# Mutating a minibinder against a DUF4065 domain-containing protein

The target was a DUF4065 domain-containing protein from Bacteroidales.

Target sequence: MDFSTTVNRDKNGTLLAYICLNVPGINLRKLLKLVYLIDERFVMTRCFPLTWFSYYAWEKGPVASEVYEIKNGGFSDFVCCDKNKEGQNVVSPIRKNDRQSINMDEFSQYEINLIDSVLNEFGHKSADELSDYTHREDSLWTKTVSDKHVVFDDGKSNVAIDLDEMNDDEEKKEIYMEALEYMQICS

Starting binder sequence: MTEKEREKAELVDREMTKGLKEILAPVREAIAEAEAQGGSPEAYRAVYEMMKAAIFALDDQILKIMAL

Every structure and binding outcome here was predicted by computer, and none was measured.

## Round 1: tyrosine in place of Arg28, glutamate in place of Tyr48

These binder mutations ranked far lower than the starting design. Arg28, in the first helix, had formed a salt bridge with the target's Glu178. Tyr48, in the second, had rested against the target's Phe3 and Val7 and hydrogen-bonded to its Glu106. The variant had no reliable pose, perhaps because it lost both a positive charge and an aromatic ring.

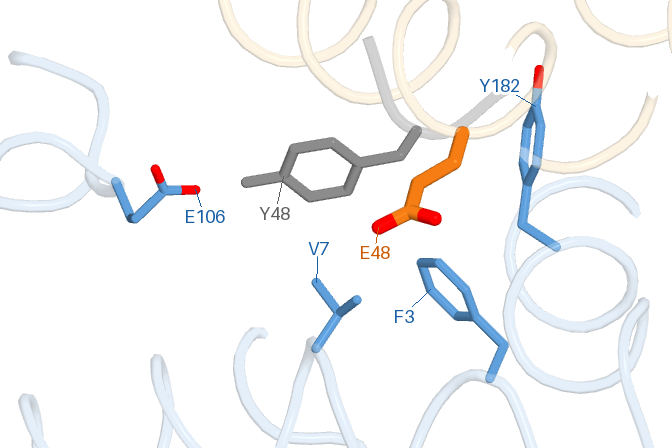
Glutamate in place of Tyr48 near the target's Phe3, Val7 and Glu106, with the old side chain gray, the new one orange and target residues blue. These views use one predicted model apiece and draw its polar contacts as dashes; some don't hold up in repeat predictions, and the text doesn't count them.

## Round 2: isoleucine in place of Leu58, alanine in place of Asp59

The modelled interface deteriorated sharply with this second-helix pair, and the binder could not be placed with confidence. Leu58 had made no lasting contact, whereas Asp59 had hydrogen-bonded to the target's backbone at Gln109 and Tyr110. Alanine's side chain cannot do that, making it the likelier cause.

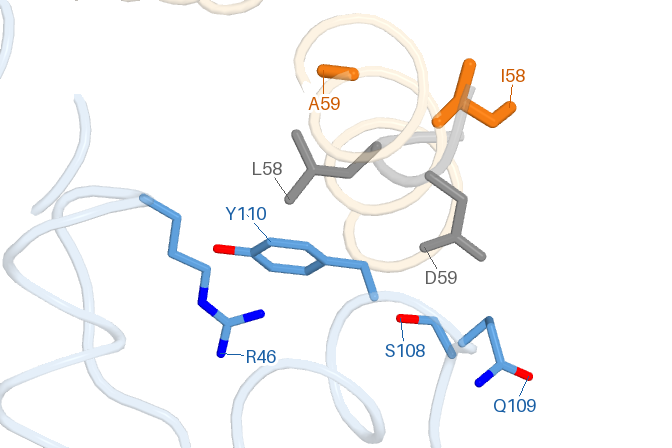
Alanine in place of Asp59 and isoleucine in place of Leu58, overlaid on the earlier pose near the target's Gln109 and Tyr110.

## Round 3: glutamate in place of both Lys52 and Asp59

Predicted affinity decreased steeply, and the pose became uncertain. The binder's Lys52 had paired with the target's Glu106, so reversing its charge could have turned attraction into repulsion. Glutamate at 59 kept the charge, but its extra length may have spoiled the backbone hydrogen bonding.

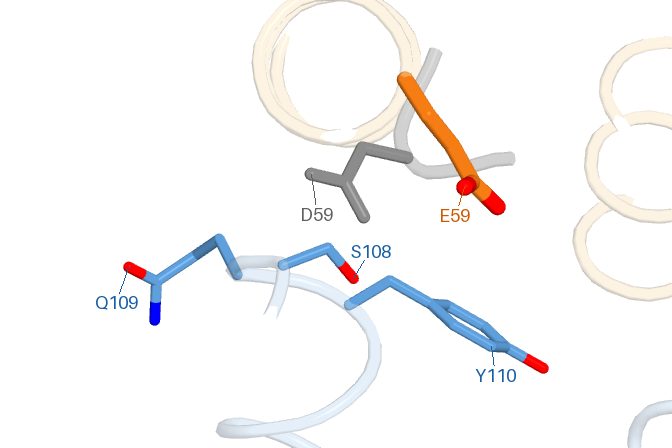
Glutamate in place of Asp59, beside the target's Ser108, Gln109 and Tyr110.

## Round 4: proline in place of Leu20, arginine in place of Glu35

This first-helix pair ranked lower. Leu20 had lain against the target's Arg46 and Ile175, and proline kept only Ile175. Being shorter and prone to bending helices, proline was the more plausible liability. Binder position 35 only grazed the target's Ile185 before and after.

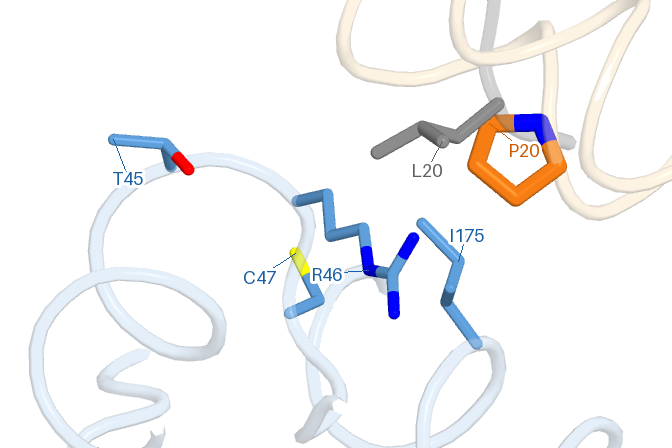
Proline in place of Leu20, near the target's Arg46 and Ile175.

## Round 5: asparagine in place of Arg28, leucine in place of Tyr44

The variant ranked far lower, with no dependable pose. Neutral asparagine could not reproduce Arg28's salt bridge to the target's Glu178. Leucine may also have fitted the target's Ile185 less well than the broad ring of Tyr44, in the binder's second helix.

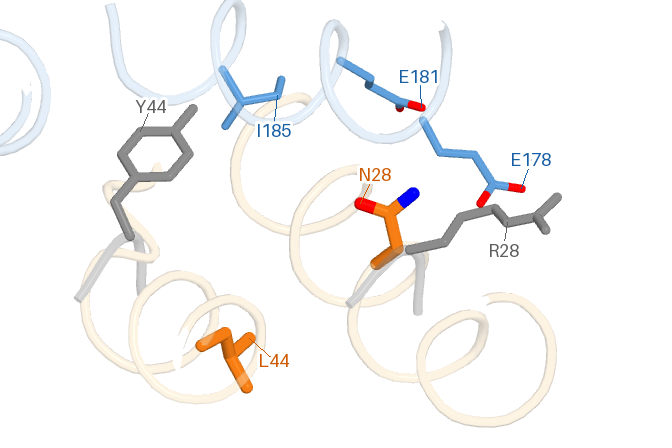
Asparagine in place of Arg28 and leucine in place of Tyr44, overlaid on the earlier pose near the target's Glu178, Glu181 and Ile185.

## Round 6: lysine in place of Gln61, glutamine in place of Met66

The modelled interface improved greatly, and this became the best design so far, with both mutations carried forward. Their own contacts, late in the second helix, explained little: Lys61 made no steady ones, and Gln66 just brushed the target's Tyr110.

Elsewhere, the binder's Met16 gained contact with the target's Arg46 and Tyr110, and Leu20 reached its Phe48. The binder's Asp13 lost a salt bridge to Lys172, while Arg28 switched from Glu178 to Glu181. Better nonpolar packing may have outweighed the lost charge pairing.

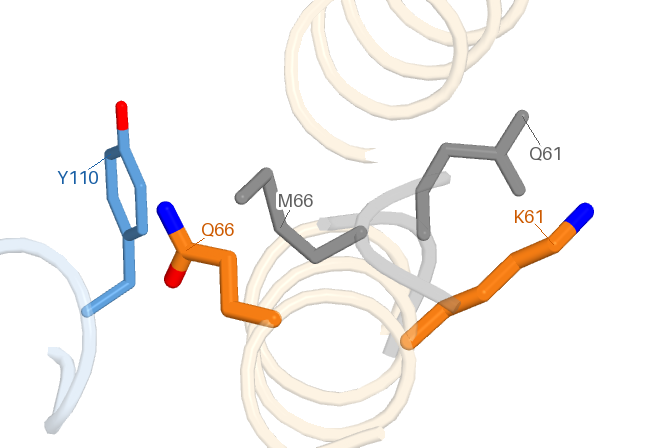
Glutamine in place of Met66 and lysine in place of Gln61, with the target's Tyr110.

## Round 7: asparagine in place of Arg28, glutamine in place of Tyr44

Against the new best design, predicted affinity decreased sharply. The binder's Asn28 gave up the salt bridge to the target's Glu181 and scarcely reached Glu178. Gln44 exchanged packing against the target's Ile185 for a hydrogen bond to its backbone, apparently too little compensation.

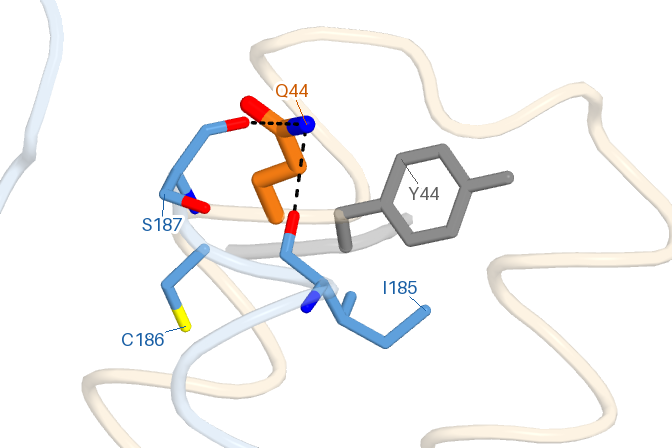
Glutamine in place of Tyr44, beside the target's Ile185 and Cys186.

## Round 8: leucine in place of Val47, valine in place of Phe56

Predicted affinity was essentially unchanged, and neither mutation was kept. In the second helix, Leu47 met the target's Tyr182, whereas valine had met Ile185. Phe56 had covered the target's Glu106, Phe107 and Ser108, but Val56 touched only Ser108. Either the ring was dispensable or gains elsewhere, including the binder's restored Asp13 salt bridge, offset its loss.

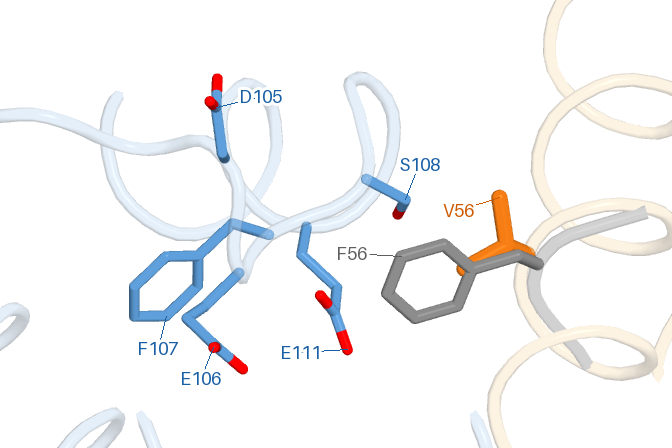
Valine in place of Phe56, near the target's Glu106, Phe107 and Ser108.

## Round 9: isoleucine in place of Thr17, phenylalanine in place of Tyr44

Despite their modest size, these changes ranked far lower and left the pose unresolved. Thr17, in the first helix, had contacted the target's Glu171 and Ile175, and Tyr44 its Ile185. Both mutations removed a hydroxyl, but neither residue had shown a hydrogen bond to the target, so the cause remained unclear.

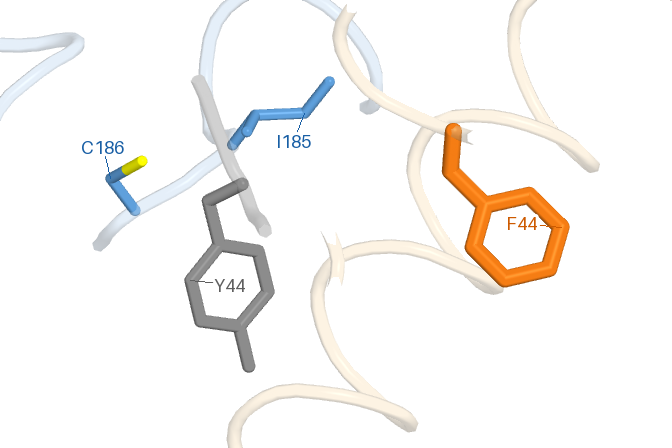
Phenylalanine in place of Tyr44, overlaid on the earlier pose beside the target's Ile185 and Cys186.

## Round 10: leucine in place of Met16, phenylalanine in place of Leu63

The modelled interface deteriorated badly. In the first helix, Leu16 kept the target's Arg46 but lost Tyr110, possibly because it lacked methionine's flexible reach. In the second, Phe63 held the target's Tyr110 but lost Gln109. Staying hydrophobic was evidently not enough.

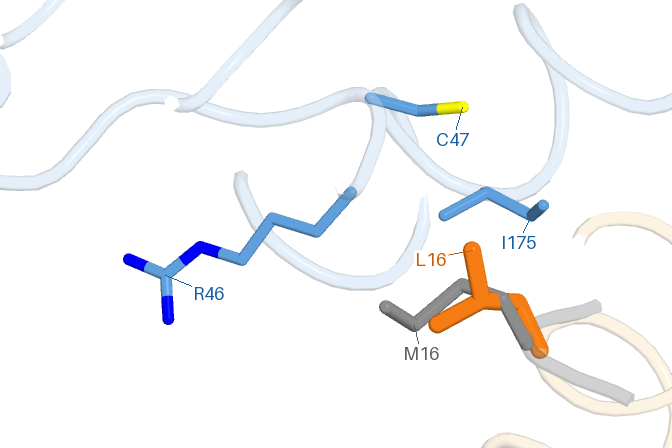
Leucine in place of Met16 near the target's Arg46 and Cys47, with the old binder overlaid on the new pose.

## Round 11: glutamate in place of Lys61, methionine in place of Gln66

This pair ranked far lower than the best design so far. Neither new residue steadily touched the target, yet the packing that the binder's Met16 and Leu20 had gained in round 6 disappeared. That suggested an indirect influence on how the binder sat, without showing which position was responsible.

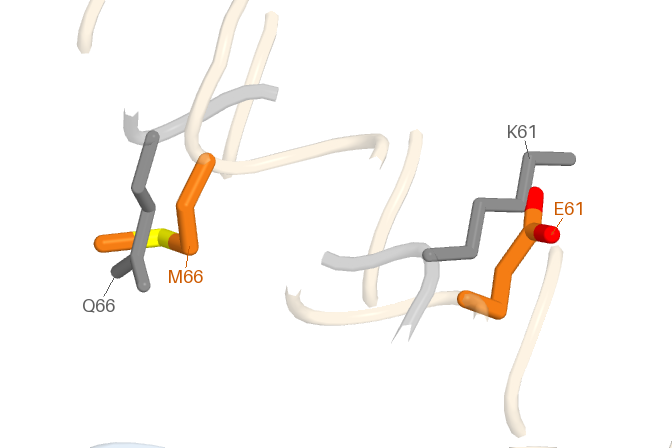
Methionine in place of Gln66 and glutamate in place of Lys61, with the old binder overlaid on the new pose and no target residue close enough to draw.

## Round 12: valine in place of Thr17, glutamate in place of Ala32

Predicted affinity decreased greatly with these first-helix mutations, and no convincing pose emerged. Ala32 had lacked a regular target partner. As in round 9, a nonpolar residue replaced Thr17 beside the target's Glu171, hinting that polarity mattered there, although the added charge at 32 could also have contributed.

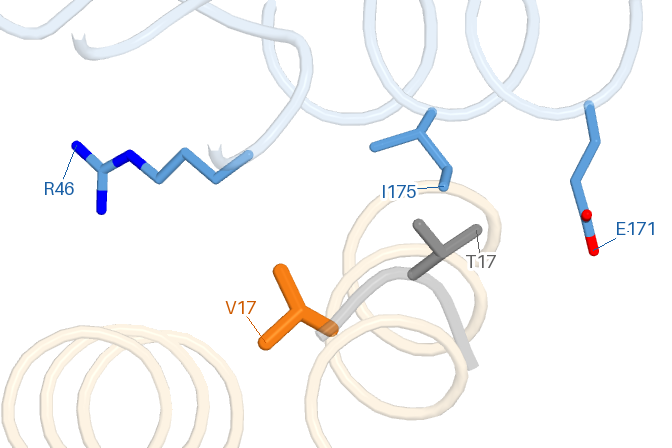
Valine in place of Thr17, overlaid on the earlier pose near the target's Glu171 and Ile175.

## Round 13: proline in place of Asp59, lysine in place of Leu63

The design ranked far lower and could not be positioned reliably. The binder's Asp59 had by now been hydrogen-bonding to the target's Ser108; proline removed that option and probably strained the helix. Lysine introduced a charge where Leu63 had nestled against the target's Gln109 and Tyr110.

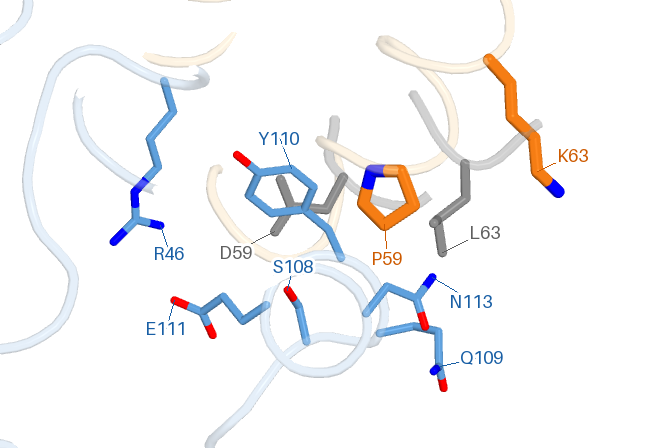
Proline in place of Asp59 and lysine in place of Leu63, near the target's Ser108, Gln109 and Tyr110.

## Round 14: lysine in place of Leu20, glutamate in place of Phe56

The modelled interface deteriorated severely, leaving no trustworthy pose. The binder's Leu20 had sat among the target's Arg46, Phe48 and Ile175, and Phe56 beside its Glu106. Each mutation traded a hydrophobic side chain for a charge near a like charge, plausibly adding repulsion to lost packing.

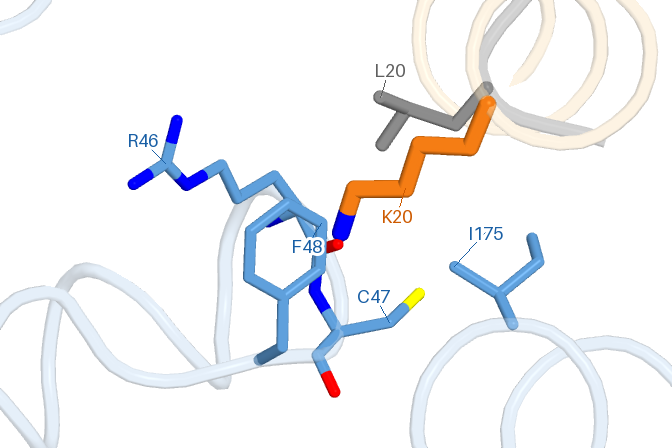
Lysine in place of Leu20, overlaid on the earlier pose among the target's Arg46, Phe48 and Ile175.

## Round 15: arginine in place of Glu35, serine in place of Ala54

Predicted affinity increased, and both mutations joined the best design so far. Direct contacts offered little explanation: Arg35 merely skimmed the target's Ile185, and second-helix Ser54, like alanine, had no steady partner. Elsewhere, the binder's Asp13, Leu20 and Arg28 gained contacts with the target's Lys172, Cys47 and Tyr182, respectively, while Lys21 lost its salt bridge to Glu174. Arg35 had ranked lower alongside proline in round 4, so it was no guarantee of improvement.

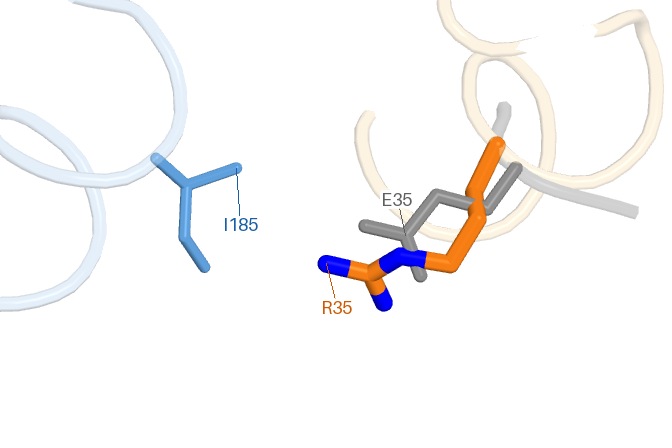
Arginine in place of Glu35, with the target's Ile185.

## Round 16: tyrosine in place of both Leu20 and Leu63

The double tyrosine variant ranked lower. The binder's Tyr63 preserved contact with the target's Gln109 and Tyr110. Tyr20 kept the target's Arg46 and Phe48 but lost Cys47 and Ile175, suggesting that a flat ring fitted this patch less well than leucine.

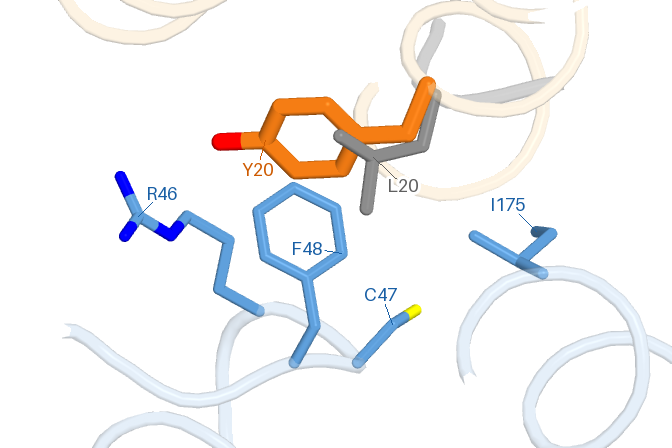
Tyrosine in place of Leu20, among the target's Arg46, Cys47, Phe48 and Ile175.

## The final design

The round 15 design was the best overall, ranking far higher than the start with a confidently predicted interface. It carried Arg35, Ser54, Lys61 and Gln66.

Final binder sequence: MTEKEREKAELVDREMTKGLKEILAPVREAIAEARAQGGSPEAYRAVYEMMKASIFALDDKILKIQAL

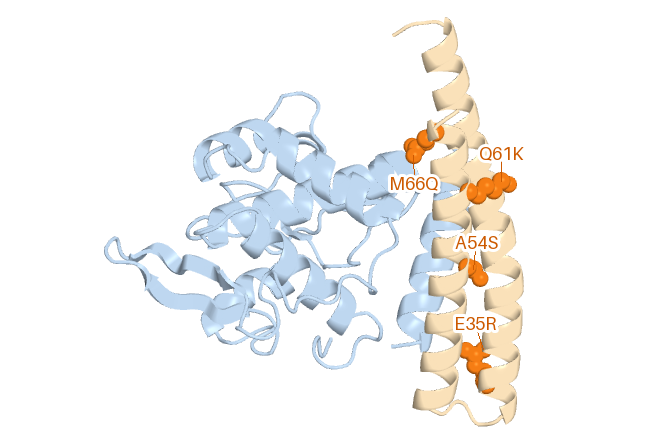
The final complex, with the target pale blue, the binder pale orange and side chains that differ from the start as orange spheres.

## What the predictions favored

Mutations always came in pairs, so single-position preferences remained inferences. On the binder's first helix, the predictions favored leucine at 20 against the target's Arg46, Cys47, Phe48 and Ile175, flexible methionine at 16 reaching Tyr110, polar threonine at 17 near Glu171, and arginine at 28, finally resting on Tyr182.

On the second helix, they favored tyrosines at 44 and 48 against the target's Ile185 and Val7, respectively, and a positive charge at 52 for Glu106. Short, hydrogen-bonding aspartate at 59 and leucine at 63 suited the target's loop-to-helix stretch from Ser108 to Tyr110. A smaller hydrophobic residue at 56 appeared tolerable.

The predictions disfavored helical prolines, new charges at packed positions, and even conservative swaps within the interface. Both gains came from peripheral mutations that left the main contacting side chains in place.